# Shaping an antibody interface against a Tsi6 domain

How does an antibody cover a surface where oily and charged side chains lie side by side? Burying nonpolar groups is favorable, but stripping water from a charge is costly unless a partner takes its place. Our target, a Tsi6 domain-containing protein from Pseudomonadota, poses this problem across a patch of helices and loops. All structures and outcomes here are computed rather than measured, and may not reflect real binding.

Target sequence: MNTTNLLSKIDQALTGIELNSSGASANIESIHRQLTWCRAQLTGQPSEHKQGPLTMGLIATREFDMWGDNPELASLINEIQRAFG

Starting antibody Fv: VH: EVQLLESGGGLVQPGGSLRLSCAASGFTFSDYIMSWVRQAPGKGLEWVSSIGESGSTIYYADSVKGRFTISRDNSKNTLYLQMNSLRAEDTAVYYCARNNDFKDDDSEEMDVWGQGTTVTVSS VL: QAVLTQPASLSASPGASASLTCTLRSGIQVDVDSVYWYQQKPGSPPQYLLRYYQDYLKQQGSGVPSRFSGSKDASANAGILLISGLQSEDEADYYCMIYHSKSQVFGGGTKLTVL

Modelled complex:
Amino acid sequence: MNTTNLLSKIDQALTGIELNSSGASANIESIHRQLTWCRAQLTGQPSEHKQGPLTMGLIATREFDMWGDNPELASLINEIQRAFG
Amino acid sequence: EVQLLESGGGLVQPGGSLRLSCAASGFTFSDYIMSWVRQAPGKGLEWVSSIGESGSTIYYADSVKGRFTISRDNSKNTLYLQMNSLRAEDTAVYYCARNNDFKDDDSEEMDVWGQGTTVTVSS
Amino acid sequence: QAVLTQPASLSASPGASASLTCTLRSGIQVDVDSVYWYQQKPGSPPQYLLRYYQDYLKQQGSGVPSRFSGSKDASANAGILLISGLQSEDEADYYCMIYHSKSQVFGGGTKLTVL
Repeated sequence: MNTTNLLSKIDQALTGIELNSSGASANIESIHRQLTWCRAQLTGQPSEHKQGPLTMGLIATREFDMWGDNPELASLINEIQRAFG
Repeated sequence: EVQLLESGGGLVQPGGSLRLSCAASGFTFSDYIMSWVRQAPGKGLEWVSSIGESGSTIYYADSVKGRFTISRDNSKNTLYLQMNSLRAEDTAVYYCARNNDFKDDDSEEMDVWGQGTTVTVSS
Repeated sequence: QAVLTQPASLSASPGASASLTCTLRSGIQVDVDSVYWYQQKPGSPPQYLLRYYQDYLKQQGSGVPSRFSGSKDASANAGILLISGLQSEDEADYYCMIYHSKSQVFGGGTKLTVL
């Protein structure tokens, strides 16, 4: 996957979690932080220090697929994590 | 010691009803998701139902939906399974299990199991 | 299509290793969540062994020897339970499990014989 396509997917995922959340849950905040870190790696922008391996894929699977109704958003976030891993 | 003890199994005719109980001890029962898992003779494990800590979130396997009702009484540390409209294919050992999803991440392994209670549905 | 497929049986010698596979149905990718493993000896309830999401996020069940370990083979879309240094007491049925479609789904189980 080229950088332009991956950036587009990250921006799509960021929009998706904003539209599919009712506010600042710890799970949504964690996904957002990890996506923001991923985006910064591709653009060369300053970022927070990475606090560990990416877990946003697991969180998204639980939040949007297992216990939610948006398996496509979970799949997108897992695809992004896979590209960084 | 963390323990789960099932009871209420027996022999019942097709179309009949049974109520299973699972008595919990050695842990704060109301903090845990609880599940029923069954195993037909000589067969594998089949998840039946799970119930959240307060009793408000409930899931069923398609094979039992509409016939079985899971419930809990946190004041008595007891999990229940009301089984109605029983069929021959419901014949199994029924296990009570505790899901380890207390306070933290979404790790939901069934870390404690009871010894099981046997339900036989036969003419 | 079964959600999880396990071989019905497997044999191995004492001291050897056994690799038990749990293959997910096409359309369910193994890397998106943990694979859970349970052991059941004849006449006994199942016991939790371990779960594996990735090397950095895995958990051994209480009292489970370190010779039991989990992994995944992404190219085969499978979870793997590795039992090294096989002992006669490891003879048992082994079940994998995943969360899928608001359900907990077990594989059909593998009977491991230690000869």

HC and LC mark the antibody's heavy and light chains, and numbering is sequential along each chain. Each mutant is built on the baseline, the best design so far, and compared with it.

## LC tyrosine 99 to leucine

The predicted effect of LC tyrosine 99 to leucine on binding: probable improvement. In CDR-L3, the tyrosine rests against target Met66 and Trp67. Leucine keeps Met66 and trades Trp67 for target Arg62, so a smaller, branched hydrophobe may fit better here. This mutant becomes the baseline.

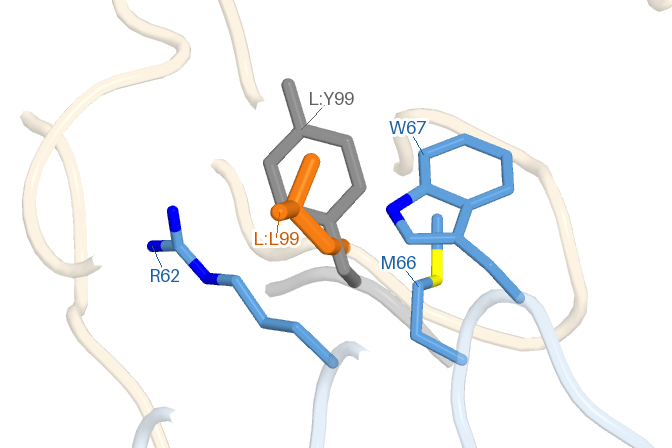
LC tyrosine 99 (gray) to leucine (orange), with target Arg62, Met66 and Trp67 (blue). Throughout, dashed lines are the polar contacts of just the one model drawn; some don't hold up in repeat predictions, and the text doesn't count them.

## LC aspartate 33 to glutamate, serine 34 to glutamine and lysine 102 to histidine

Changing LC aspartate 33 to glutamate, serine 34 to glutamine and lysine 102 to histidine is likely a major setback. LC Asp33 and Lys102 form salt bridges with target Arg62 and Asp69 respectively, while LC Ser34 grazes target Leu58 and Arg62. The mutant cannot be placed reliably on the target, and this comparison cannot apportion blame. The baseline stands.

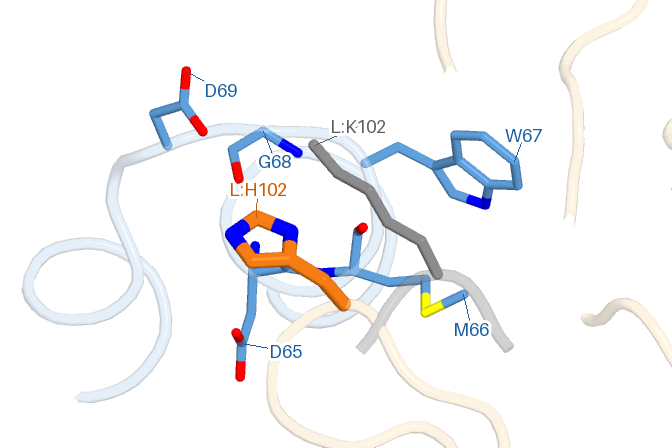
LC lysine 102 to histidine, with target Asp65 through Asp69.

## HC threonine 57 to arginine

The expected outcome of HC threonine 57 to arginine for target engagement is an improvement. Threonine at this CDR-H2 position makes no lasting contact, whereas arginine reaches target Trp67. Either its length or its positive charge could be helping. We carry the change forward.

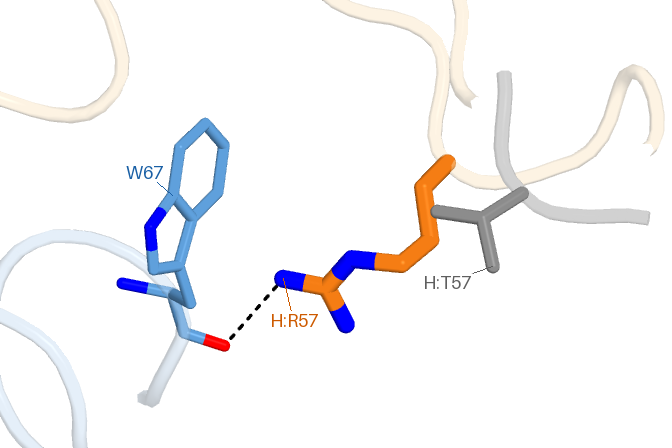
HC threonine 57 to arginine, beside target Trp67.

## LC aspartate 31 to tryptophan

Once LC aspartate 31 is changed to tryptophan, predicted affinity is far lower. The CDR-L1 aspartate lies against target Arg82 and forms a salt bridge with it. Tryptophan removes the charge and adds bulk, either of which may explain why no dependable complex emerges. We keep aspartate.

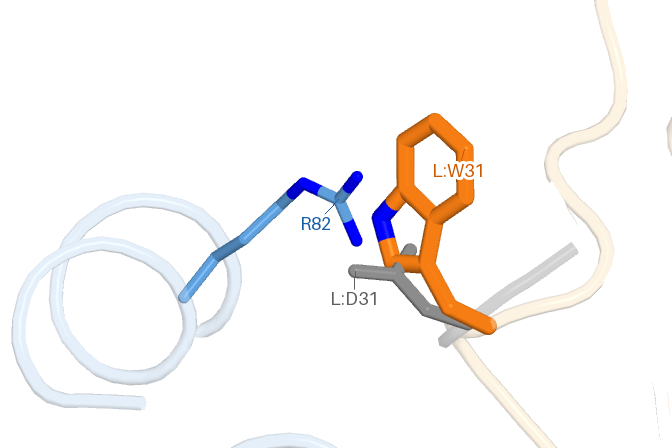
LC aspartate 31 to tryptophan, beside target Arg82.

## LC lysine 102 to leucine

The LC lysine 102 to leucine mutant is expected to bind much less avidly than the baseline. Lysine pairs CDR-L3 with Asp69 in a target loop. Leucine offers hydrocarbon without charge, and the binding mode becomes uncertain, suggesting that this salt bridge helps position the antibody. Lysine stays.

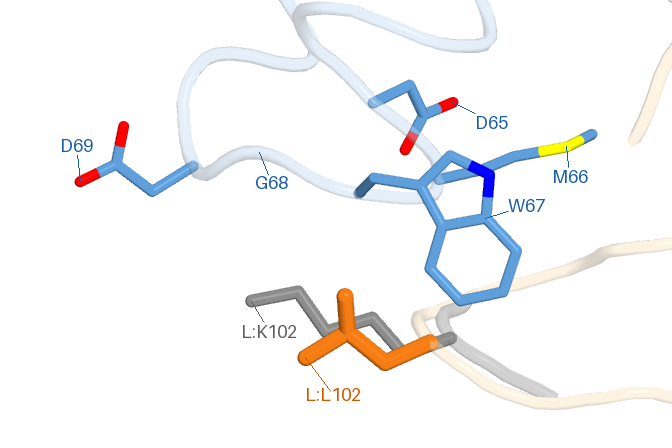
LC lysine 102 to leucine, with target Asp65 through Asp69.

## LC serine 34 to glutamine

The predicted effect of LC serine 34 to glutamine alone: probable severe impairment. This CDR-L1 serine only brushes target Arg62, yet glutamine leaves the antibody without a convincing placement. Lost contacts hardly explain that; perhaps a longer side chain has no room. We retain serine.

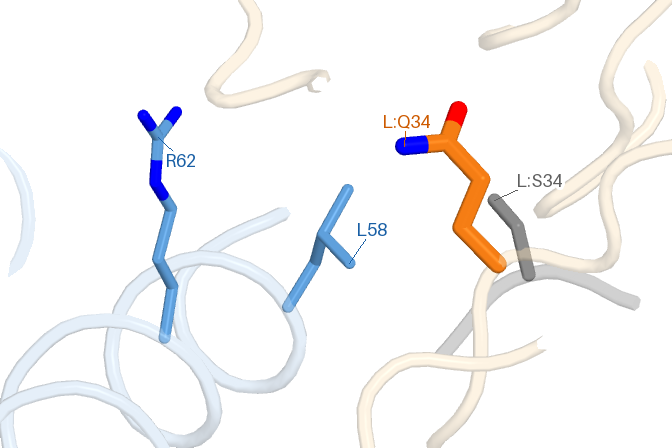
LC serine 34 to glutamine, with target Leu58 and Arg62.

## HC arginine 57 to isoleucine

HC arginine 57 to isoleucine is likely a setback. Arginine leans on target Trp67, while isoleucine, like the original threonine, finds no stable contact. Both of those residues are short, uncharged and beta-branched, a combination that seems less suitable here. Arginine remains.

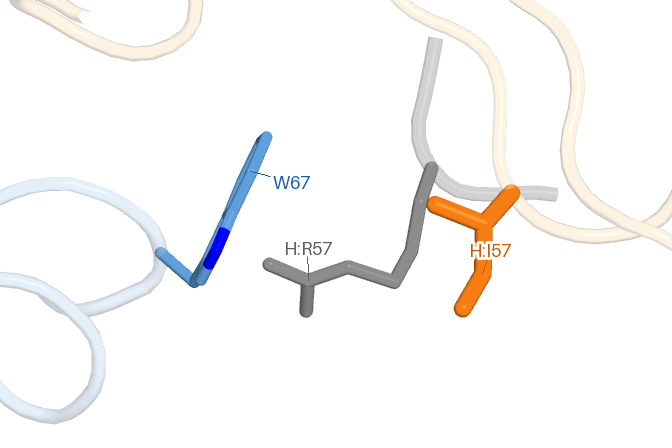
HC arginine 57 to isoleucine, beside target Trp67.

## HC arginine 57 to lysine

The expected outcome of HC arginine 57 to lysine for target engagement is essentially no change. Lysine also lacks a steady contact with target Trp67, so that contact cannot by itself explain arginine's advantage over threonine and isoleucine. A preference for a long, positive side chain would fit all four residues. The baseline keeps arginine.

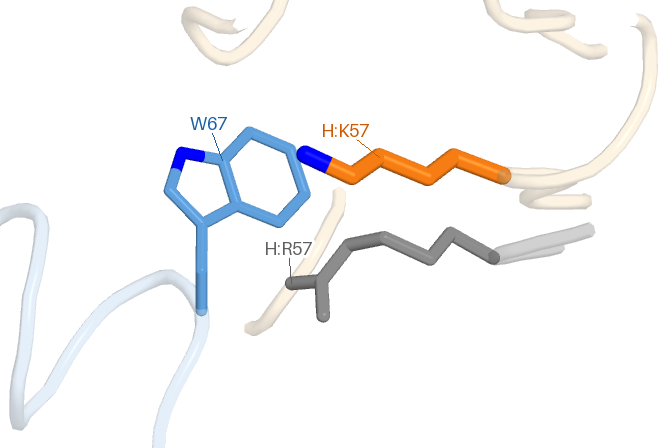
HC arginine 57 to lysine, beside target Trp67.

## HC glutamate 108 to tryptophan

Once HC glutamate 108 is changed to tryptophan, computed affinity is about the same. The CDR-H3 glutamate skims target Arg62 and Trp67, and tryptophan settles against the latter. An added aromatic contact need not bring a net gain, and we leave the baseline as it is.

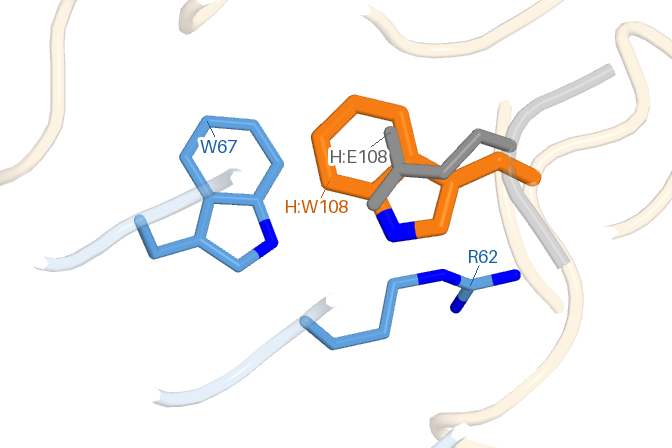
HC glutamate 108 to tryptophan, with target Arg62 and Trp67.

## LC tyrosine 53 to lysine

The LC tyrosine 53 to lysine mutant is predicted to bind far less avidly than the baseline. This CDR-L2 tyrosine covers target Leu58 and hydrogen-bonds to both its backbone and target Gln81. With lysine, the complex is poorly defined, plausibly because a flexible cation cannot replace a rigid ring bearing a hydroxyl. Tyrosine stays.

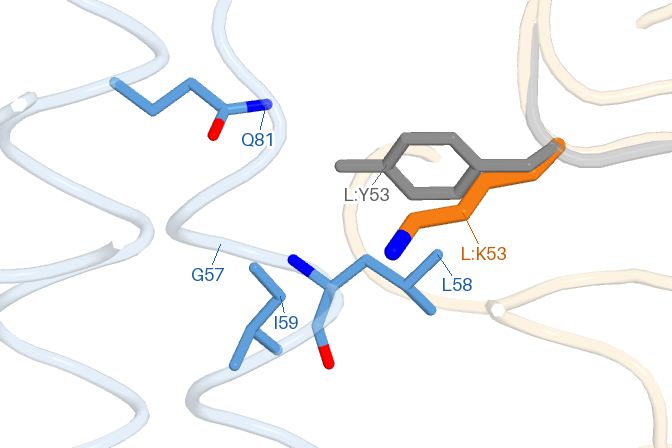
LC tyrosine 53 to lysine, overlaid on the baseline pose, with target Gly57, Leu58, Ile59 and Gln81.

## HC aspartate 105 to threonine, with LC aspartate 31 to glycine and leucine 99 to lysine

The predicted effect of HC aspartate 105 to threonine, LC aspartate 31 to glycine and LC leucine 99 to lysine: probable severe impairment. HC Asp105 has only a glancing contact with target Arg62. Glycine removes the charged partner of target Arg82, and lysine brings positive charge to where leucine meets target Arg62 and Met66. Any of the three could contribute to the unreliable placement, and none is kept.

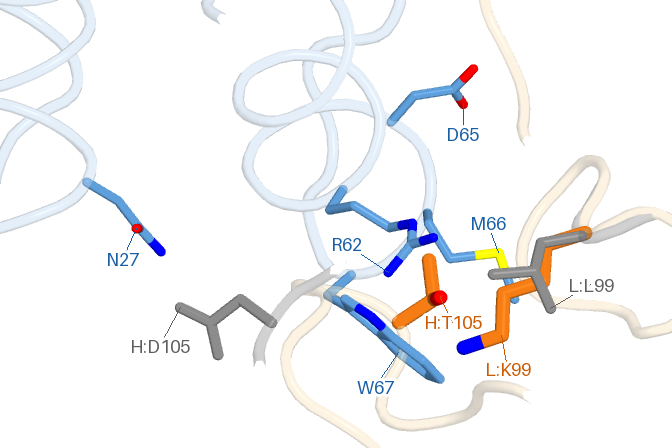
HC aspartate 105 to threonine and LC leucine 99 to lysine, overlaid on the baseline pose, with target Asn27, Arg62, Asp65, Met66 and Trp67.

## LC aspartate 31 to glutamate

LC aspartate 31 to glutamate is likely a setback. The salt bridge to target Arg82 survives, but the close packing against it goes. The loss is milder than with tryptophan, suggesting that both charge and length matter. We keep aspartate.

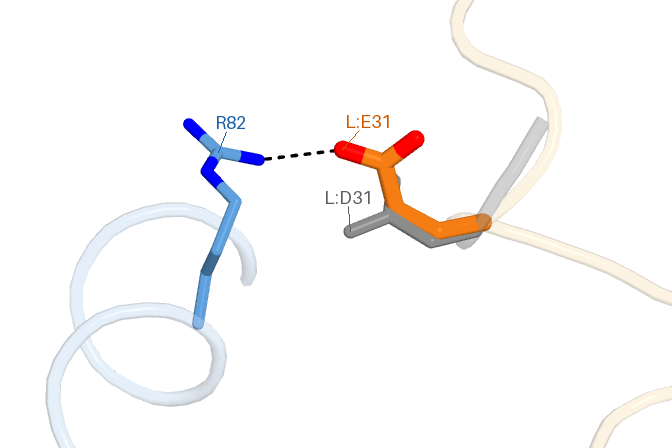
LC aspartate 31 to glutamate, beside target Arg82.

## HC glutamate 108 to arginine, with LC tyrosine 36 to histidine and tyrosine 53 to phenylalanine

The expected outcome of HC glutamate 108 to arginine, LC tyrosine 36 to histidine and LC tyrosine 53 to phenylalanine is a large loss of engagement. The first puts a like charge near target Arg62, and the second replaces a hydrogen-bond partner of that residue. The third deletes the hydroxyl available to target Gln81 and the Leu58 backbone. No trustworthy complex results, and the effects cannot be separated. The baseline stands.

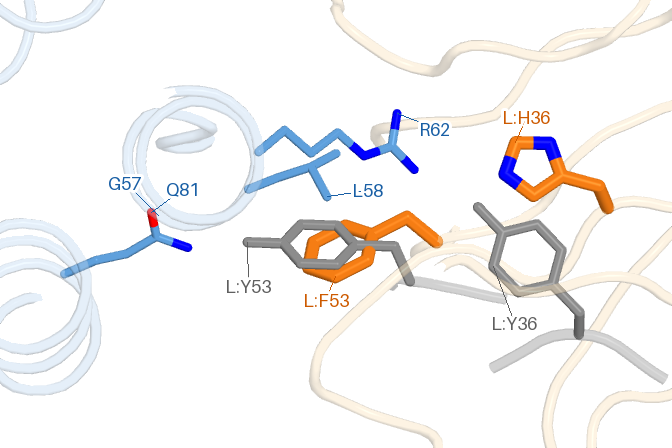
LC tyrosine 53 to phenylalanine and tyrosine 36 to histidine, with target Gly57, Leu58, Arg62 and Gln81.

## HC arginine 57 to lysine, with LC glutamine 29 to glutamate and aspartate 33 to isoleucine

Once HC arginine 57 to lysine, LC glutamine 29 to glutamate and LC aspartate 33 to isoleucine are in the sequence, modelled affinity is far lower. In the baseline, LC Gln29 hydrogen-bonds to target Arg82, and LC Asp33 sits against target Leu58 and Thr61 while pairing with Arg62. The mutant's contacts are too uncertain to read. Because the HC change is neutral alone, suspicion falls on one or both LC changes. None is carried forward.

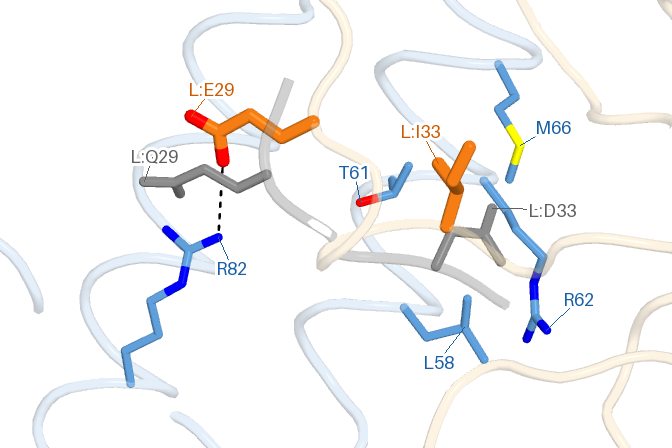
LC aspartate 33 to isoleucine and glutamine 29 to glutamate, with target Leu58, Thr61, Arg62, Met66 and Arg82.

## HC tyrosine 59 to arginine, phenylalanine 102 to aspartate and aspartate 106 to serine

The mutant combining HC tyrosine 59 to arginine, phenylalanine 102 to aspartate and aspartate 106 to serine is predicted to bind more avidly than the baseline. Where the CDR-H2 tyrosine simply rests on target Trp67, arginine lies against both Met66 and Trp67 and hydrogen-bonds to their backbone. In CDR-H3, position 102 has no persistent contact before or after. HC Ser106 keeps the contact with target Leu58 and adds Ile59, but gives up a backbone hydrogen bond to Arg62.

The surroundings shift too. Target Arg62 gains a salt bridge with HC Asp101, loses its bonds to LC Asp33 and Tyr36, and now lies near the like charge of HC Arg57. HC Ile33 meets target Trp67, while LC Asp33 leaves target Leu58. No single change can take the credit, and we keep all three.

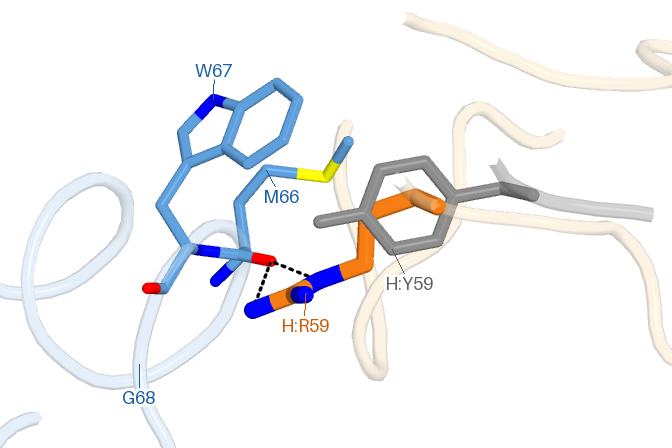
HC tyrosine 59 to arginine, with target Met66, Trp67 and Gly68.

## The resulting design and what this target wants

The best design combines LC Leu99 with HC Arg57, Arg59, Asp102 and Ser106. It is predicted to bind far better than the start, with a confidently modelled interface.

Final sequence: VH: EVQLLESGGGLVQPGGSLRLSCAASGFTFSDYIMSWVRQAPGKGLEWVSSIGESGSRIRYADSVKGRFTISRDNSKNTLYLQMNSLRAEDTAVYYCARNNDDKDDSSEEMDVWGQGTTVTVSS VL: QAVLTQPASLSASPGASASLTCTLRSGIQVDVDSVYWYQQKPGSPPQYLLRYYQDYLKQQGSGVPSRFSGSKDASANAGILLISGLQSEDEADYYCMILHSKSQVFGGGTKLTVL

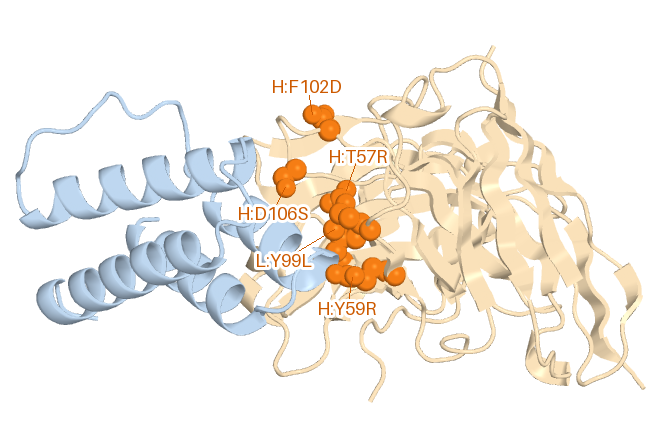
The whole final complex, with the target in pale blue, the antibody in pale orange and side chains that differ from the start as orange spheres.

The predictions favor giving the target's charges well-placed partners: a short acid at LC 31 for Arg82, lysine at LC 102 for Asp69, and acids around Arg62, supplied in the final design by HC Asp101 and Glu108.

For the target's nonpolar groups, they favor tyrosine at LC 53 over Leu58, with its hydroxyl reaching Gln81, and leucine at LC 99 against Met66. Near target Trp67, they favor a long, positive side chain at HC 57 and, as part of a combined change, arginine at HC 59.

They argue against removing the charges at LC 31 and 102, lengthening the acid at LC 31, or putting lysine at LC 53, glutamine at LC 34 or a beta-branched residue at HC 57. Extra aromatic bulk at HC 108 brings no predicted gain.